# Exploring side-chain changes in an antibody against a DUF6538 protein

The target is a DUF6538 domain-containing protein from Bradyrhizobium.

Target sequence (residues written without a prefix): MGLIKDKNGTYYAQRKVTERLQEAVARVLNTGRDRQVFLKKSLGTKHLKAANVAVTHVLADFDRTLADAEALLKDRPVIPIAERCANKAHGRNLLRGSVGE

Starting antibody Fv (heavy chain H: and light chain L:, each numbered sequentially): VH: EVHLVESGGGLVQPGRSLRLSCAASGFTLSSYKMHWVRQAPGKGLEWVSDIPRSVDDGGYADSVKGRFTVSRDNAKNSLYLQMNSLRGEDTAIYYCAKDSRGSVNSLYYYMDVWGQGTTVTVSS VL: DIQMTQSPILLSASVGDRVTITCRASQSISSYLNWYQQRTNGSPRLLIYAASKLASGVPSRFSGSGSGTDFTLTINSLQPDDEADYYCQQEGGSNRYTFGAGTRLEIK

The two are predicted to dock like this:
Amino acid sequence: MGLIKDKNGTYYAQRKVTERLQEAVARVLNTGRDRQVFLKKSLGTKHLKAANVAVTHVLADFDRTLADAEALLKDRPVIPIAERCANKAHGRNLLRGSVGE
Amino acid sequence: EVHLVESGGGLVQPGRSLRLSCAASGFTLSSYKMHWVRQAPGKGLEWVSDIPRSVDDGGYADSVKGRFTVSRDNAKNSLYLQMNSLRGEDTAIYYCAKDSRGSVNSLYYYMDVWGQGTTVTVSS
Amino acid sequence: DIQMTQSPILLSASVGDRVTITCRASQSISSYLNWYQQRTNGSPRLLIYAASKLASGVPSRFSGSGSGTDFTLTINSLQPDDEADYYCQQEGGSNRYTFGAGTRLEIK
């Protein structure tokens, strides 16, 4: 169960992203970071019963995000954000930094 | 129909706080990345903050980091910007904007729906 | 920070003209570049995403091109309603988003 209570008593859902997926998740969510280490979202309640109801759909959304990251790796290897922003090795836009070819 | 409506702007003295709201209709706000973008009088657009879908970890422009906090309330389908320690340079029209959802078939993000804006004036 | 430099700052043209607005990124941003239009007293409106893809409902006289650091917005056959400010915006950098300073297009 990824249900956690913060210092104010508000429940949130949290899941650590495996290192292999962290770069892909950062791109899928477009966080601007090189890697996304945690998926974390407030459930907006201090009541456990309400939190248990809300958490189910949030964890499903986390699973979808992880599945999108897995699909990204299978079809298009993750390009490091620094290389994506600075230059692509082959000047191509997609997986190999394609440029105006 | 997809709409965004900002509110909570006004005249405020330096050092004070304001909270802006953005009410979304026609879509589930928490399913999309959301932004705050501002425009000072006679100036261009400046990105202020965003909040990704699936996570609450917001991003901030350097000019507002530590003073502004973005959040959302899924039950009210609303986005918020808490602005603390306001300065004269924070005077602007503040827009909220909906980003694309982003998927493996679309690795591109763009602000496809914008609100009308709410005006914040920070003056002595 | 990825800086976005737009040129020209001010552009004056006639109905029917073809105009070009350029945007240069301080670092490569691949094709992660968007264009927005803002008419006087209006909210921004998406025109182009992914450097060259036309947003829904945008007339085909608008087009975008470029990759890496150099990008162009082209408007063919200018119409009176095209009088506006135009902004490029990158979405590929570590500072998340940076807008260009804008280009004001005036119709003579």
């Amino acid at each position: 169960m990824g249900l956690i209570k913060d210092k104010n008593g508000t429940y949130y859902a949290q899941r650590k992203v495996t290192e292999r997926l962290q770069e892909a998740v950062a791109r899928v969510l477009n966080t601007g970071r090189d890697r996304q280490v945690f998926l974390k979202k407030s459930l907006g309640t201090k009541h456990l019963k309400a939190a248990n109801v809300a958490v189910t759909h949030v964890l499903a959304d986390f699973d979808r995000t992880l599945a999108d990251a897995e699909a990204l790796l299978k079809d298009r290897p993750v390009i490091p954000i620094a290389e994506r922003c600075a230059n692509k090795a082959h000047g191509r836009n997609l997986l190999r930094g394609s440029v105006g070819e | 129909e997809v709409h965004l409506v900002e509110s909570g702007g006004g005249l405020v003295q330096p050092g004070r706080s304001l909270r802006l709201s953005c009410a979304a209709s026609g879509f589930t706000l928490s399913s999309y990345k959301m932004h705050w973008v501002r425009q000072a009088p006679g100036k261009g657009l400046e990105w202020v903050s965003d909040i990704p879908r699936s996570v609450d970890d917001g991003g901030y422009a350097d000019s507002v980091k530590g003073r502004f906090t973005v959040s959302r309330d899924n039950a009210k389908n609303s986005l918020y910007l808490q602005m603390n320690s306001l300065r004269g340079e924070d005077t602007a029209i503040y827009y909220c904007a909906k980003d694309s959802r982003g998927s493996v078939n679309s690795l591109y993000y763009y602000m496809d729906v914008w609100g009308q804006g709410t005006t914040v004036t920070v003056s002595s | 920070d990825i800086q976005m430099t737009q040129s020209p700052i001010l552009l004056s043209a006639s109905v029917g003209d073809r105009v070009t607005i350029t945007c240069r990124a301080s670092q490569s941003i691949s094709s992660y570049l968007n264009w927005y239009q803002q008419r006087t007293n209006g909210s921004p409106r998406l025109l182009i995403y992914a450097a060259s893809k036309l947003a829904s409902g945008v007339p085909s006289r608008f087009s975008g091109s470029g990759s890496g650091t150099d990008f162009t917005l082209t408007i063919n056959s200018l119409q009176p309603d095209d009088e506006a400010d135009y902004y490029c915006q990158q979405e590929g950098g570590s500072n998340r988003y940076t807008f260009g300073a804008g280009t004001r297009l005036e119709i003579k």

All structures and binding outcomes here are computed predictions, and none comes from an experiment.

## L:S94D

This CDR-L3 change is predicted to weaken binding relative to the starting design. The serine only grazes target G32, and with aspartate the antibody cannot be placed reliably. So faint a contact does not explain the loss. The starting design remains the running best.

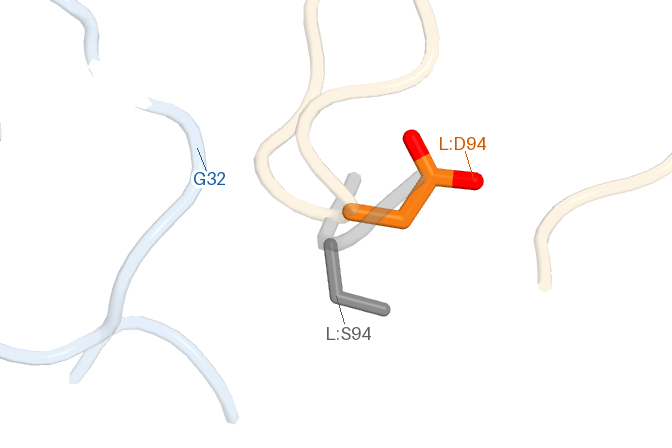
L:S94D near G32, overlaid on the earlier pose, with the old side chain in gray, the new one in orange and target residues in blue. Throughout, dashed lines are the polar contacts of just the one model drawn; only those that persist from model to model count as bonds in the text.

## H:V55F

Phenylalanine at this CDR-H2 position scores below the running best and is dropped. The valine rests against the hydrophobic target residues L29 and L39, whereas the mutant has no dependable pose. Phenylalanine is hydrophobic too, so the likely problem is the size or shape of its ring.

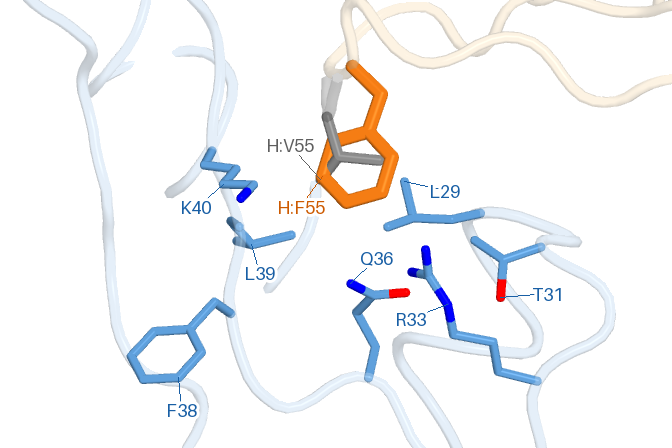
H:V55F among target residues including L29, F38 and L39.

## H:R101K, H:Y109A and L:S94Y

Together, these changes in CDR-H3 and CDR-L3 are computed to be unfavorable, and none is kept. H:Y109 lies against R27 and N30 and hydrogen bonds to the V28 backbone, a role that alanine is too small to fill. Lysine at H:101 preserves a positive charge where arginine sat near R64, while L:Y94 adds bulk where serine skimmed G32. Losing the H:Y109 ring is a plausible cause, but the mutant's pose is uncertain and the effects cannot be separated.

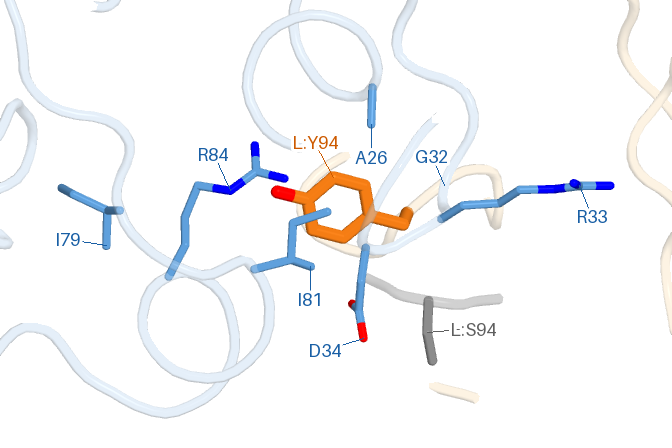
L:S94Y overlaid on the earlier pose, near G32, R33 and D34.

## H:V55I, H:R101Q and H:N105S

This mutant is predicted to bind more tightly and becomes the running best. H:I55 keeps the contacts with L29 and L39, perhaps filling the space better. In CDR-H3, H:Q101 removes a positive charge near R64 and hydrogen bonds to the V28 backbone. Neither residue at H:105 touches the target consistently.

The pose also shifts: L:Y32 moves from R27 to target R96, and L:E91 loses its salt bridge with R27. Better packing and reduced repulsion may both contribute, but no single change can be credited.

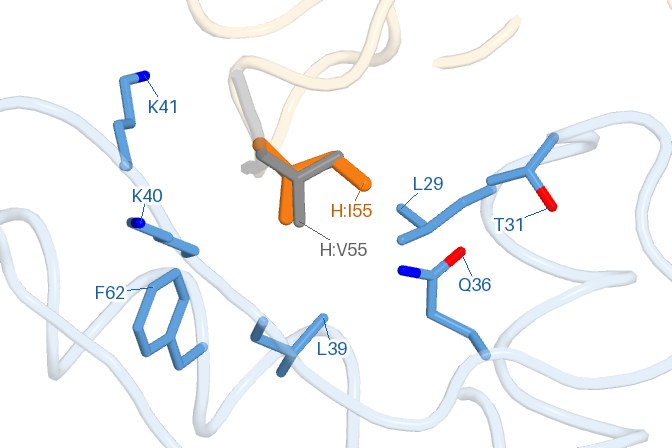
H:V55I with L29, L39 and F62 nearby.

## H:I55Q

Predicted affinity is far lower with glutamine, so isoleucine stays. The change puts a polar amide where a hydrocarbon side chain met L29 and L39, and no convincing pose emerges. Leucine side chains offer an amide no hydrogen bonds to replace those it makes with water. Taken with the phenylalanine result, this suggests a site suited to a compact aliphatic residue.

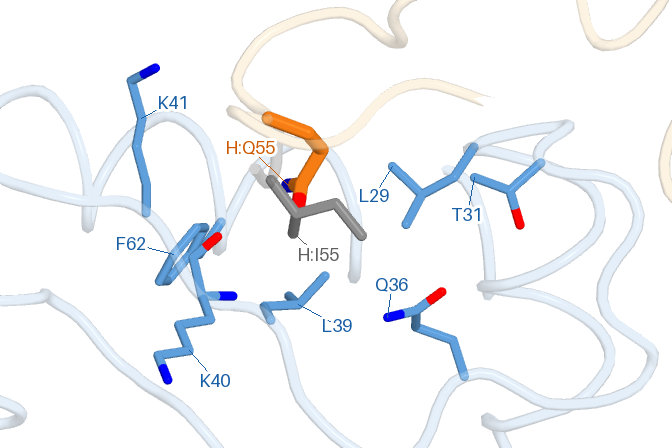
H:I55Q beside L29, L39 and neighboring target residues.

## H:G102Y

This CDR-H3 mutant scores level with the running best and is not adopted. Glycine has no consistent contact, while tyrosine leans on V28 and D68 in a shifted pose. Added contact need not be a net gain: here it may be offset by the cost of rearranging the loop or interface.

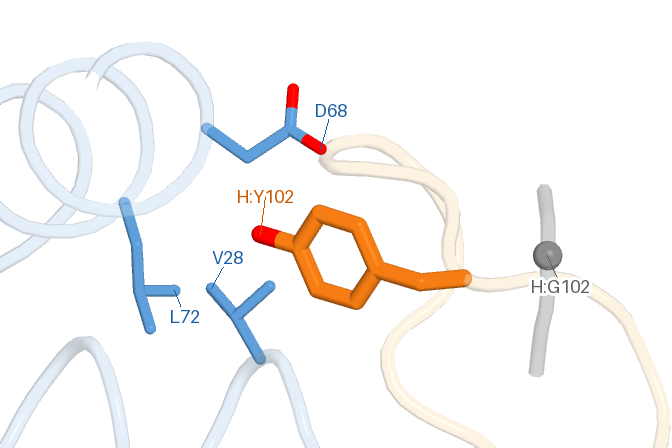
H:G102Y near V28, D68 and L72, with the earlier antibody overlaid on the new pose.

## H:R53W

Tryptophan at this CDR-H2 position is computed to be highly unfavorable, and the arginine is retained. Although H:R53 sits close to the like-charged R64, it forms a salt bridge with D68. The mutant cannot be positioned with confidence, probably because a broad, neutral ring both forfeits that bridge and fits poorly in place of a flexible chain.

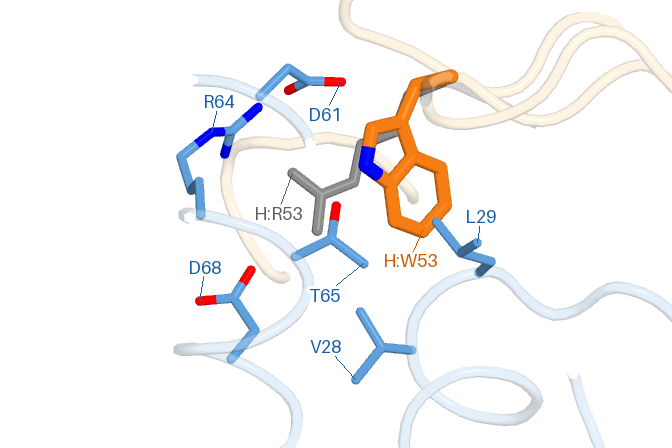
H:R53W superimposed on the earlier pose, near R64, T65 and D68.

## H:S31E, H:D56E and L:R96Q

The combination scores below the running best and is set aside. Beforehand, H:S31 in CDR-H1 brushes R64, and L:R96 in CDR-L3 hydrogen bonds to the T31 backbone. H:D56 in CDR-H2 lies along a target strand, pairing backbones with K40, touching K41 and hydrogen bonding to the S42 backbone. Glutamate keeps the charge, but its extra length might disturb that geometry. With three changes and no reliable pose, the cause stays open.

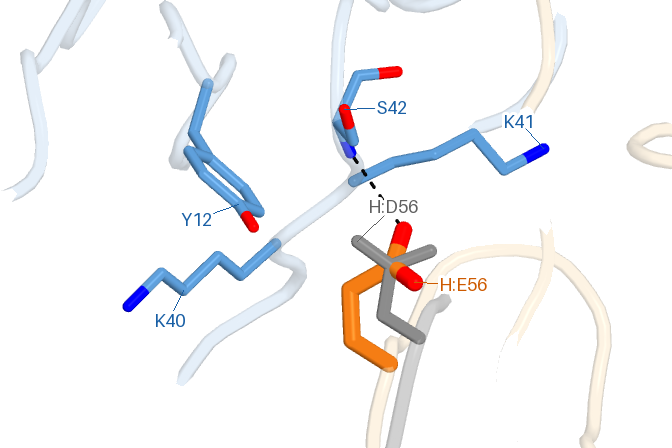
H:D56E alongside Y12, K40, K41 and S42.

## H:S31Y and H:V104G

Predicted affinity is higher with this pair, and both changes enter the running best. Where serine scarcely reached R64, H:Y31 lies against it and forms a hydrogen bond. Tyrosine suits arginine because it offers both a flat ring and a polar hydroxyl. In CDR-H3, H:G104 gives up most of valine's contact with D68.

As the pose shifts, H:S30 gains a hydrogen bond to D61, H:P52 meets L29 and H:R53 meets V28. Tyrosine is an appealing explanation, though glycine's flexibility may also help the antibody settle.

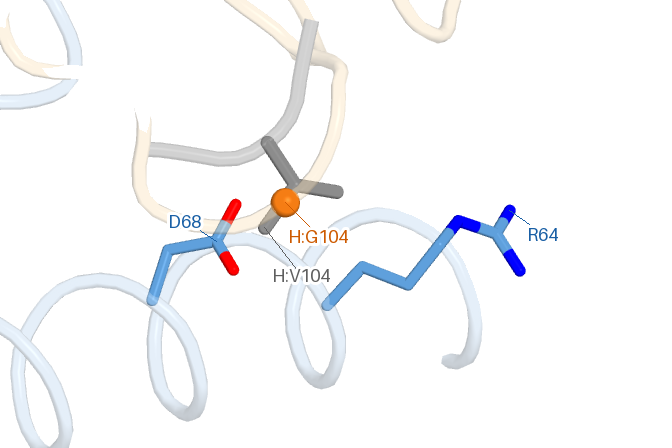
H:V104G near R64 and D68.

## L:G93Y

This CDR-L3 mutant is predicted to bind more weakly, so glycine remains. L:G93 lightly touches target H90 and G91, but the much larger tyrosine finds no lasting partner. The pose moves, and L:N95 loses its hydrogen bond to the T31 backbone. The ring appears to disturb the loop without offering anything in return.

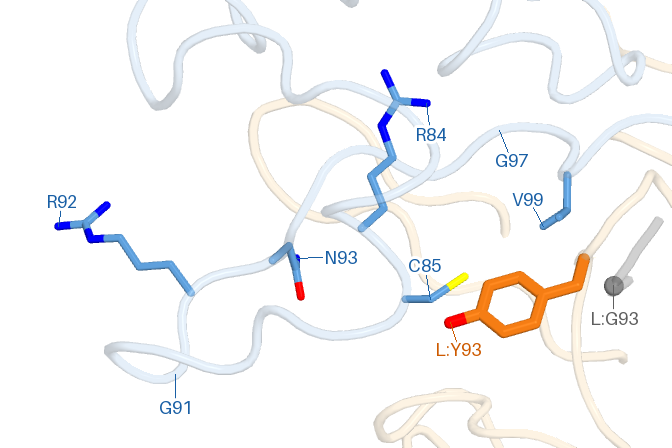
L:G93Y with target residues including G91, R92 and N93.

## H:L107I, H:Y108F and L:G93S

These three changes score below the running best and are discarded. In CDR-H3, H:L107 rests against L72, whereas isoleucine only skims it and a few other residues. H:108 and L:93 make marginal contacts before and after. Elsewhere, the backbones of L:S28 and L:E91 gain hydrogen bonds to H90 and R92, respectively. Looser packing at L72 may outweigh those gains, although this mutant does not isolate it.

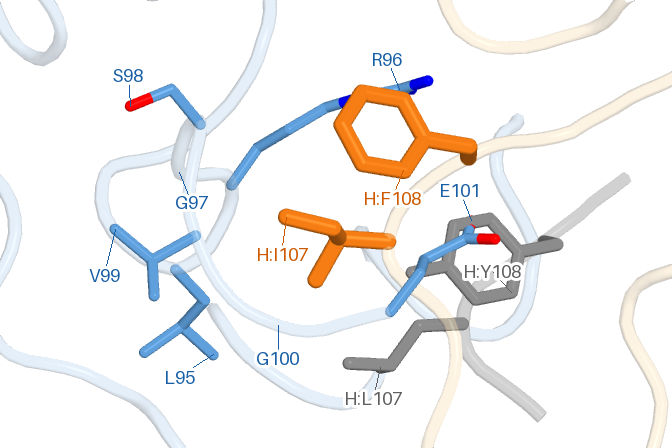
H:L107I and H:Y108F beside the target segment from L95 to E101.

## H:G104R

Predicted affinity is essentially unchanged, and the running best keeps its glycine. Arginine might be expected to pair with D68, but like glycine it only grazes that residue. H:P52 loses contact with L29, and L:N95 loses its bond to the T31 backbone, at no evident net cost. Placing opposite charges near each other does not guarantee a salt bridge.

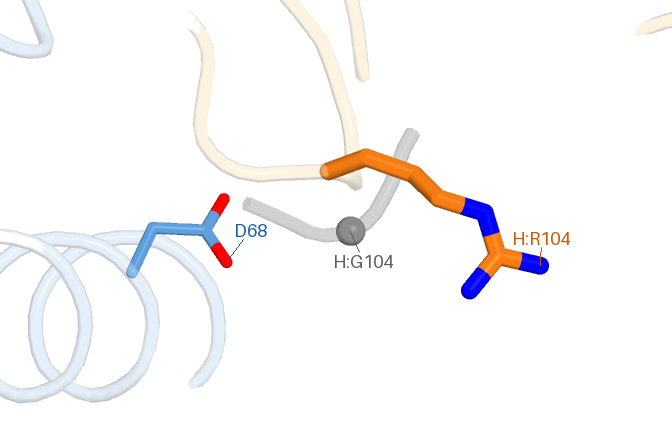
H:G104R next to D68.

## H:K33L, H:R53Y and H:S54W

This mutant scores far below the running best and is rejected. All three original residues make polar contacts. H:K33 in CDR-H1 hydrogen bonds to the N30 backbone. In CDR-H2, H:R53 bonds to T65 and pairs with D68, while H:S54 bonds to T65 and the D61 backbone. Leucine and two bulky aromatics probably cannot reproduce this network, and the mutant yields no trustworthy pose.

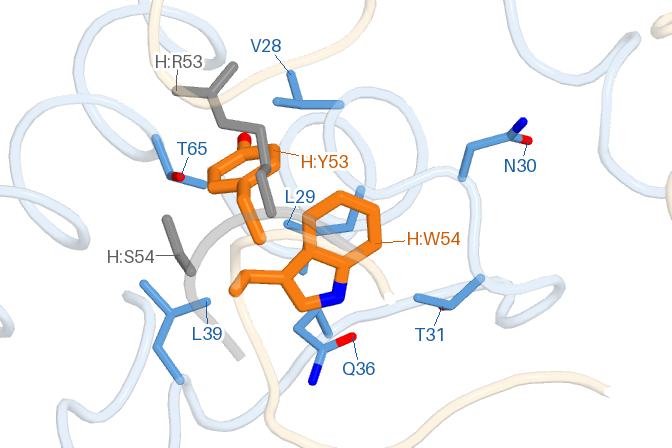
H:S54W and H:R53Y overlaid on the earlier pose, near V28, L29, L39 and T65.

## H:D56L, L:I29H and L:G92K

Binding is predicted to be much weaker, and none of these changes carries forward. Leucine can supply neither the salt bridge from H:D56 to K41 nor its side-chain hydrogen bond to the S42 backbone. L:K92 adds a positive charge where glycine in CDR-L3 brushed target R92, which could cause repulsion. L:I29 in CDR-L1 has no regular contact to lose. The mutant's placement is uncertain, so these explanations remain tentative.

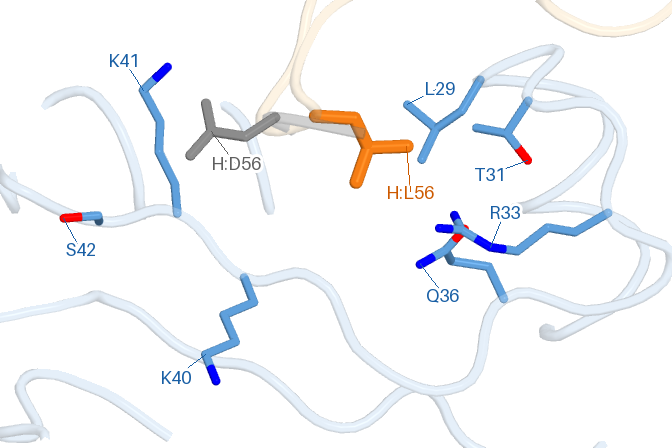
H:D56L near R33, K40, K41 and S42.

## H:S30D

Aspartate at this CDR-H1 position is computed to be strongly favorable and joins the running best. Serine hydrogen bonded to D61; aspartate instead forms a salt bridge with K41 and both touches and hydrogen bonds to target H57. Its neighbor H:Y31 now engages H57 as well.

Elsewhere, H:S54 rearranges its bonding with D61, H:P52 leaves L29, and H:D56 gives up its own bridge to K41. Since this is a single change, the gain belongs to it, probably because a short carboxylate can serve the lysine and histidine at once.

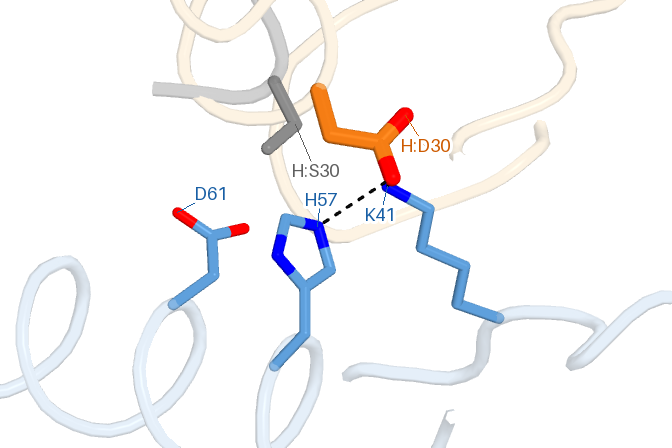
H:S30D with K41, H57 and D61.

## H:P52L and L:Y32W

Predicted affinity falls steeply with this pair, leaving the running best as it is. H:P52 in CDR-H2 sits against T31, and L:Y32 in CDR-L1 against H90 and R92. The mutant has no well-defined pose. Removing proline may loosen the loop that carries H:R53 through H:D57, or tryptophan may be too large for the tyrosine's place.

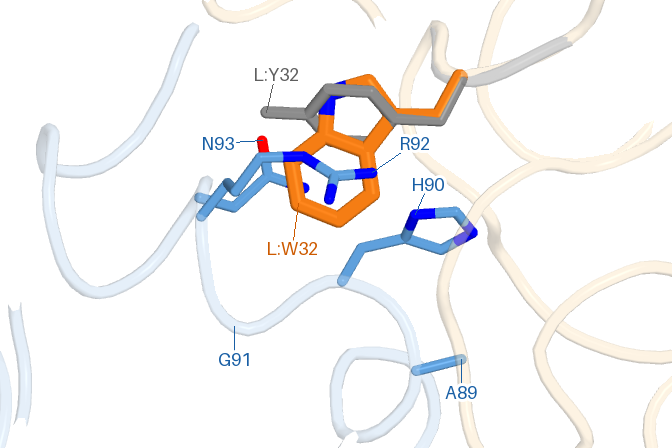
L:Y32W superimposed on the earlier pose, beside target residues A89 to N93.

## H:Y31S, H:D57E and L:G93Y

This set is computed to be very unfavorable and is not kept. H:Y31 spans H57, D61 and R64, while serine retains only a glancing touch on R64. In CDR-H2, H:E57 preserves the salt bridge with R33 but loses aspartate's packing against it. L:Y93 reaches R27 in the shifted pose.

The losses extend further: H:D30 no longer hydrogen bonds to H57, and packing is lost between H:K33 and N30 and between H:R53 and T65. The new tyrosine contact apparently cannot compensate.

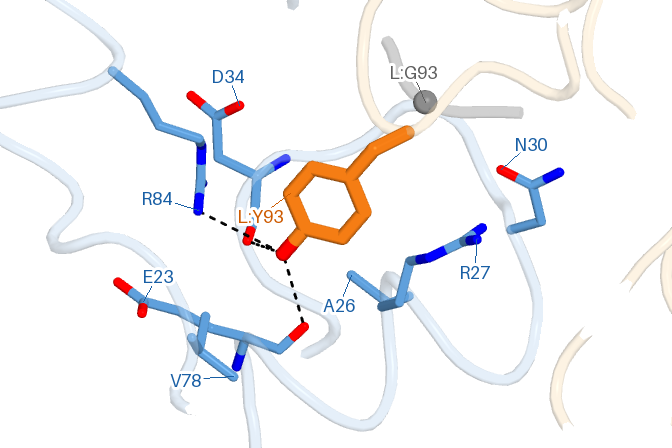
L:G93Y near A26, R27 and N30, with the earlier antibody overlaid on the new pose.

## H:Y31S, H:D57E and H:L107M

The mutant scores far below the running best and is also left behind. H:S31 makes no steady contact, and H:E57 again keeps only the bridge to R33. H:M107 holds on to L72 but loses leucine's contact with target R96. The pose shifts, separating H:P52 from T31 and breaking the hydrogen bonds from H:D30 to H57 and from H:R53 to T65.

This mutant and the previous one share H:Y31S and H:D57E, which casts suspicion on that pair. The contacts point more toward the missing tyrosine, but neither change is tested alone.

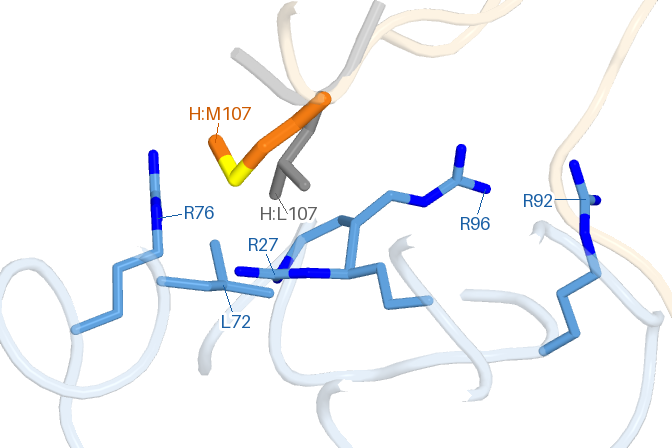
H:L107M among target residues including L72, R92 and R96.

## The resulting design

The best design overall carries H:S30D, H:S31Y, H:V55I, H:R101Q, H:V104G and H:N105S, with the light chain unchanged. It is predicted to bind far more tightly than the starting antibody, and its interface is modelled with moderate confidence.

Final sequence: VH: EVHLVESGGGLVQPGRSLRLSCAASGFTLDYYKMHWVRQAPGKGLEWVSDIPRSIDDGGYADSVKGRFTVSRDNAKNSLYLQMNSLRGEDTAIYYCAKDSQGSGSSLYYYMDVWGQGTTVTVSS VL: DIQMTQSPILLSASVGDRVTITCRASQSISSYLNWYQQRTNGSPRLLIYAASKLASGVPSRFSGSGSGTDFTLTINSLQPDDEADYYCQQEGGSNRYTFGAGTRLEIK

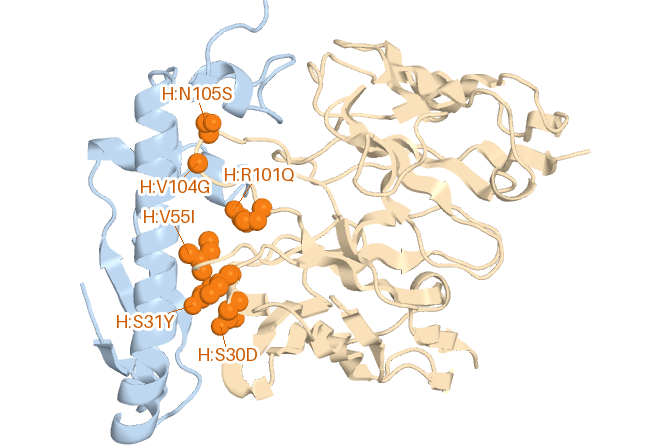
The final complex, with the target in pale blue, the antibody in pale orange and side chains that differ from the start as orange spheres.

## What this target wants from a binder

The predictions favor an interface built around CDR-H1 and CDR-H2. The clearest single gain is aspartate at H:30, facing K41 and H57. Beside it, they favor tyrosine at H:31, lying across H57, D61 and R64, although that evidence comes from combined changes.

In CDR-H2, the preferred residues are arginine at H:53 for D68 and a compact aliphatic side chain at H:55 for L29 and L39. The modelled contacts and combined mutants also support proline at H:52, a small hydrogen-bonding serine at H:54, and short aspartates at H:56 and H:57 for the K40–S42 strand and R33.

Around this core, the favored design has H:K33, neutral H:Q101 and H:Y109 bonding to the target backbone from R27 to N30. H:L107 covers L72, and L:Y32 rests against H90 and R92.

The predictions argue against phenylalanine or glutamine at H:55, aromatics in place of H:R53, tyrosine at L:93 and aspartate at L:94. The larger side chains tried at H:102 and H:104 bring no computed benefit. Overall, they favor matching the size and polarity of each site over simply adding bulk.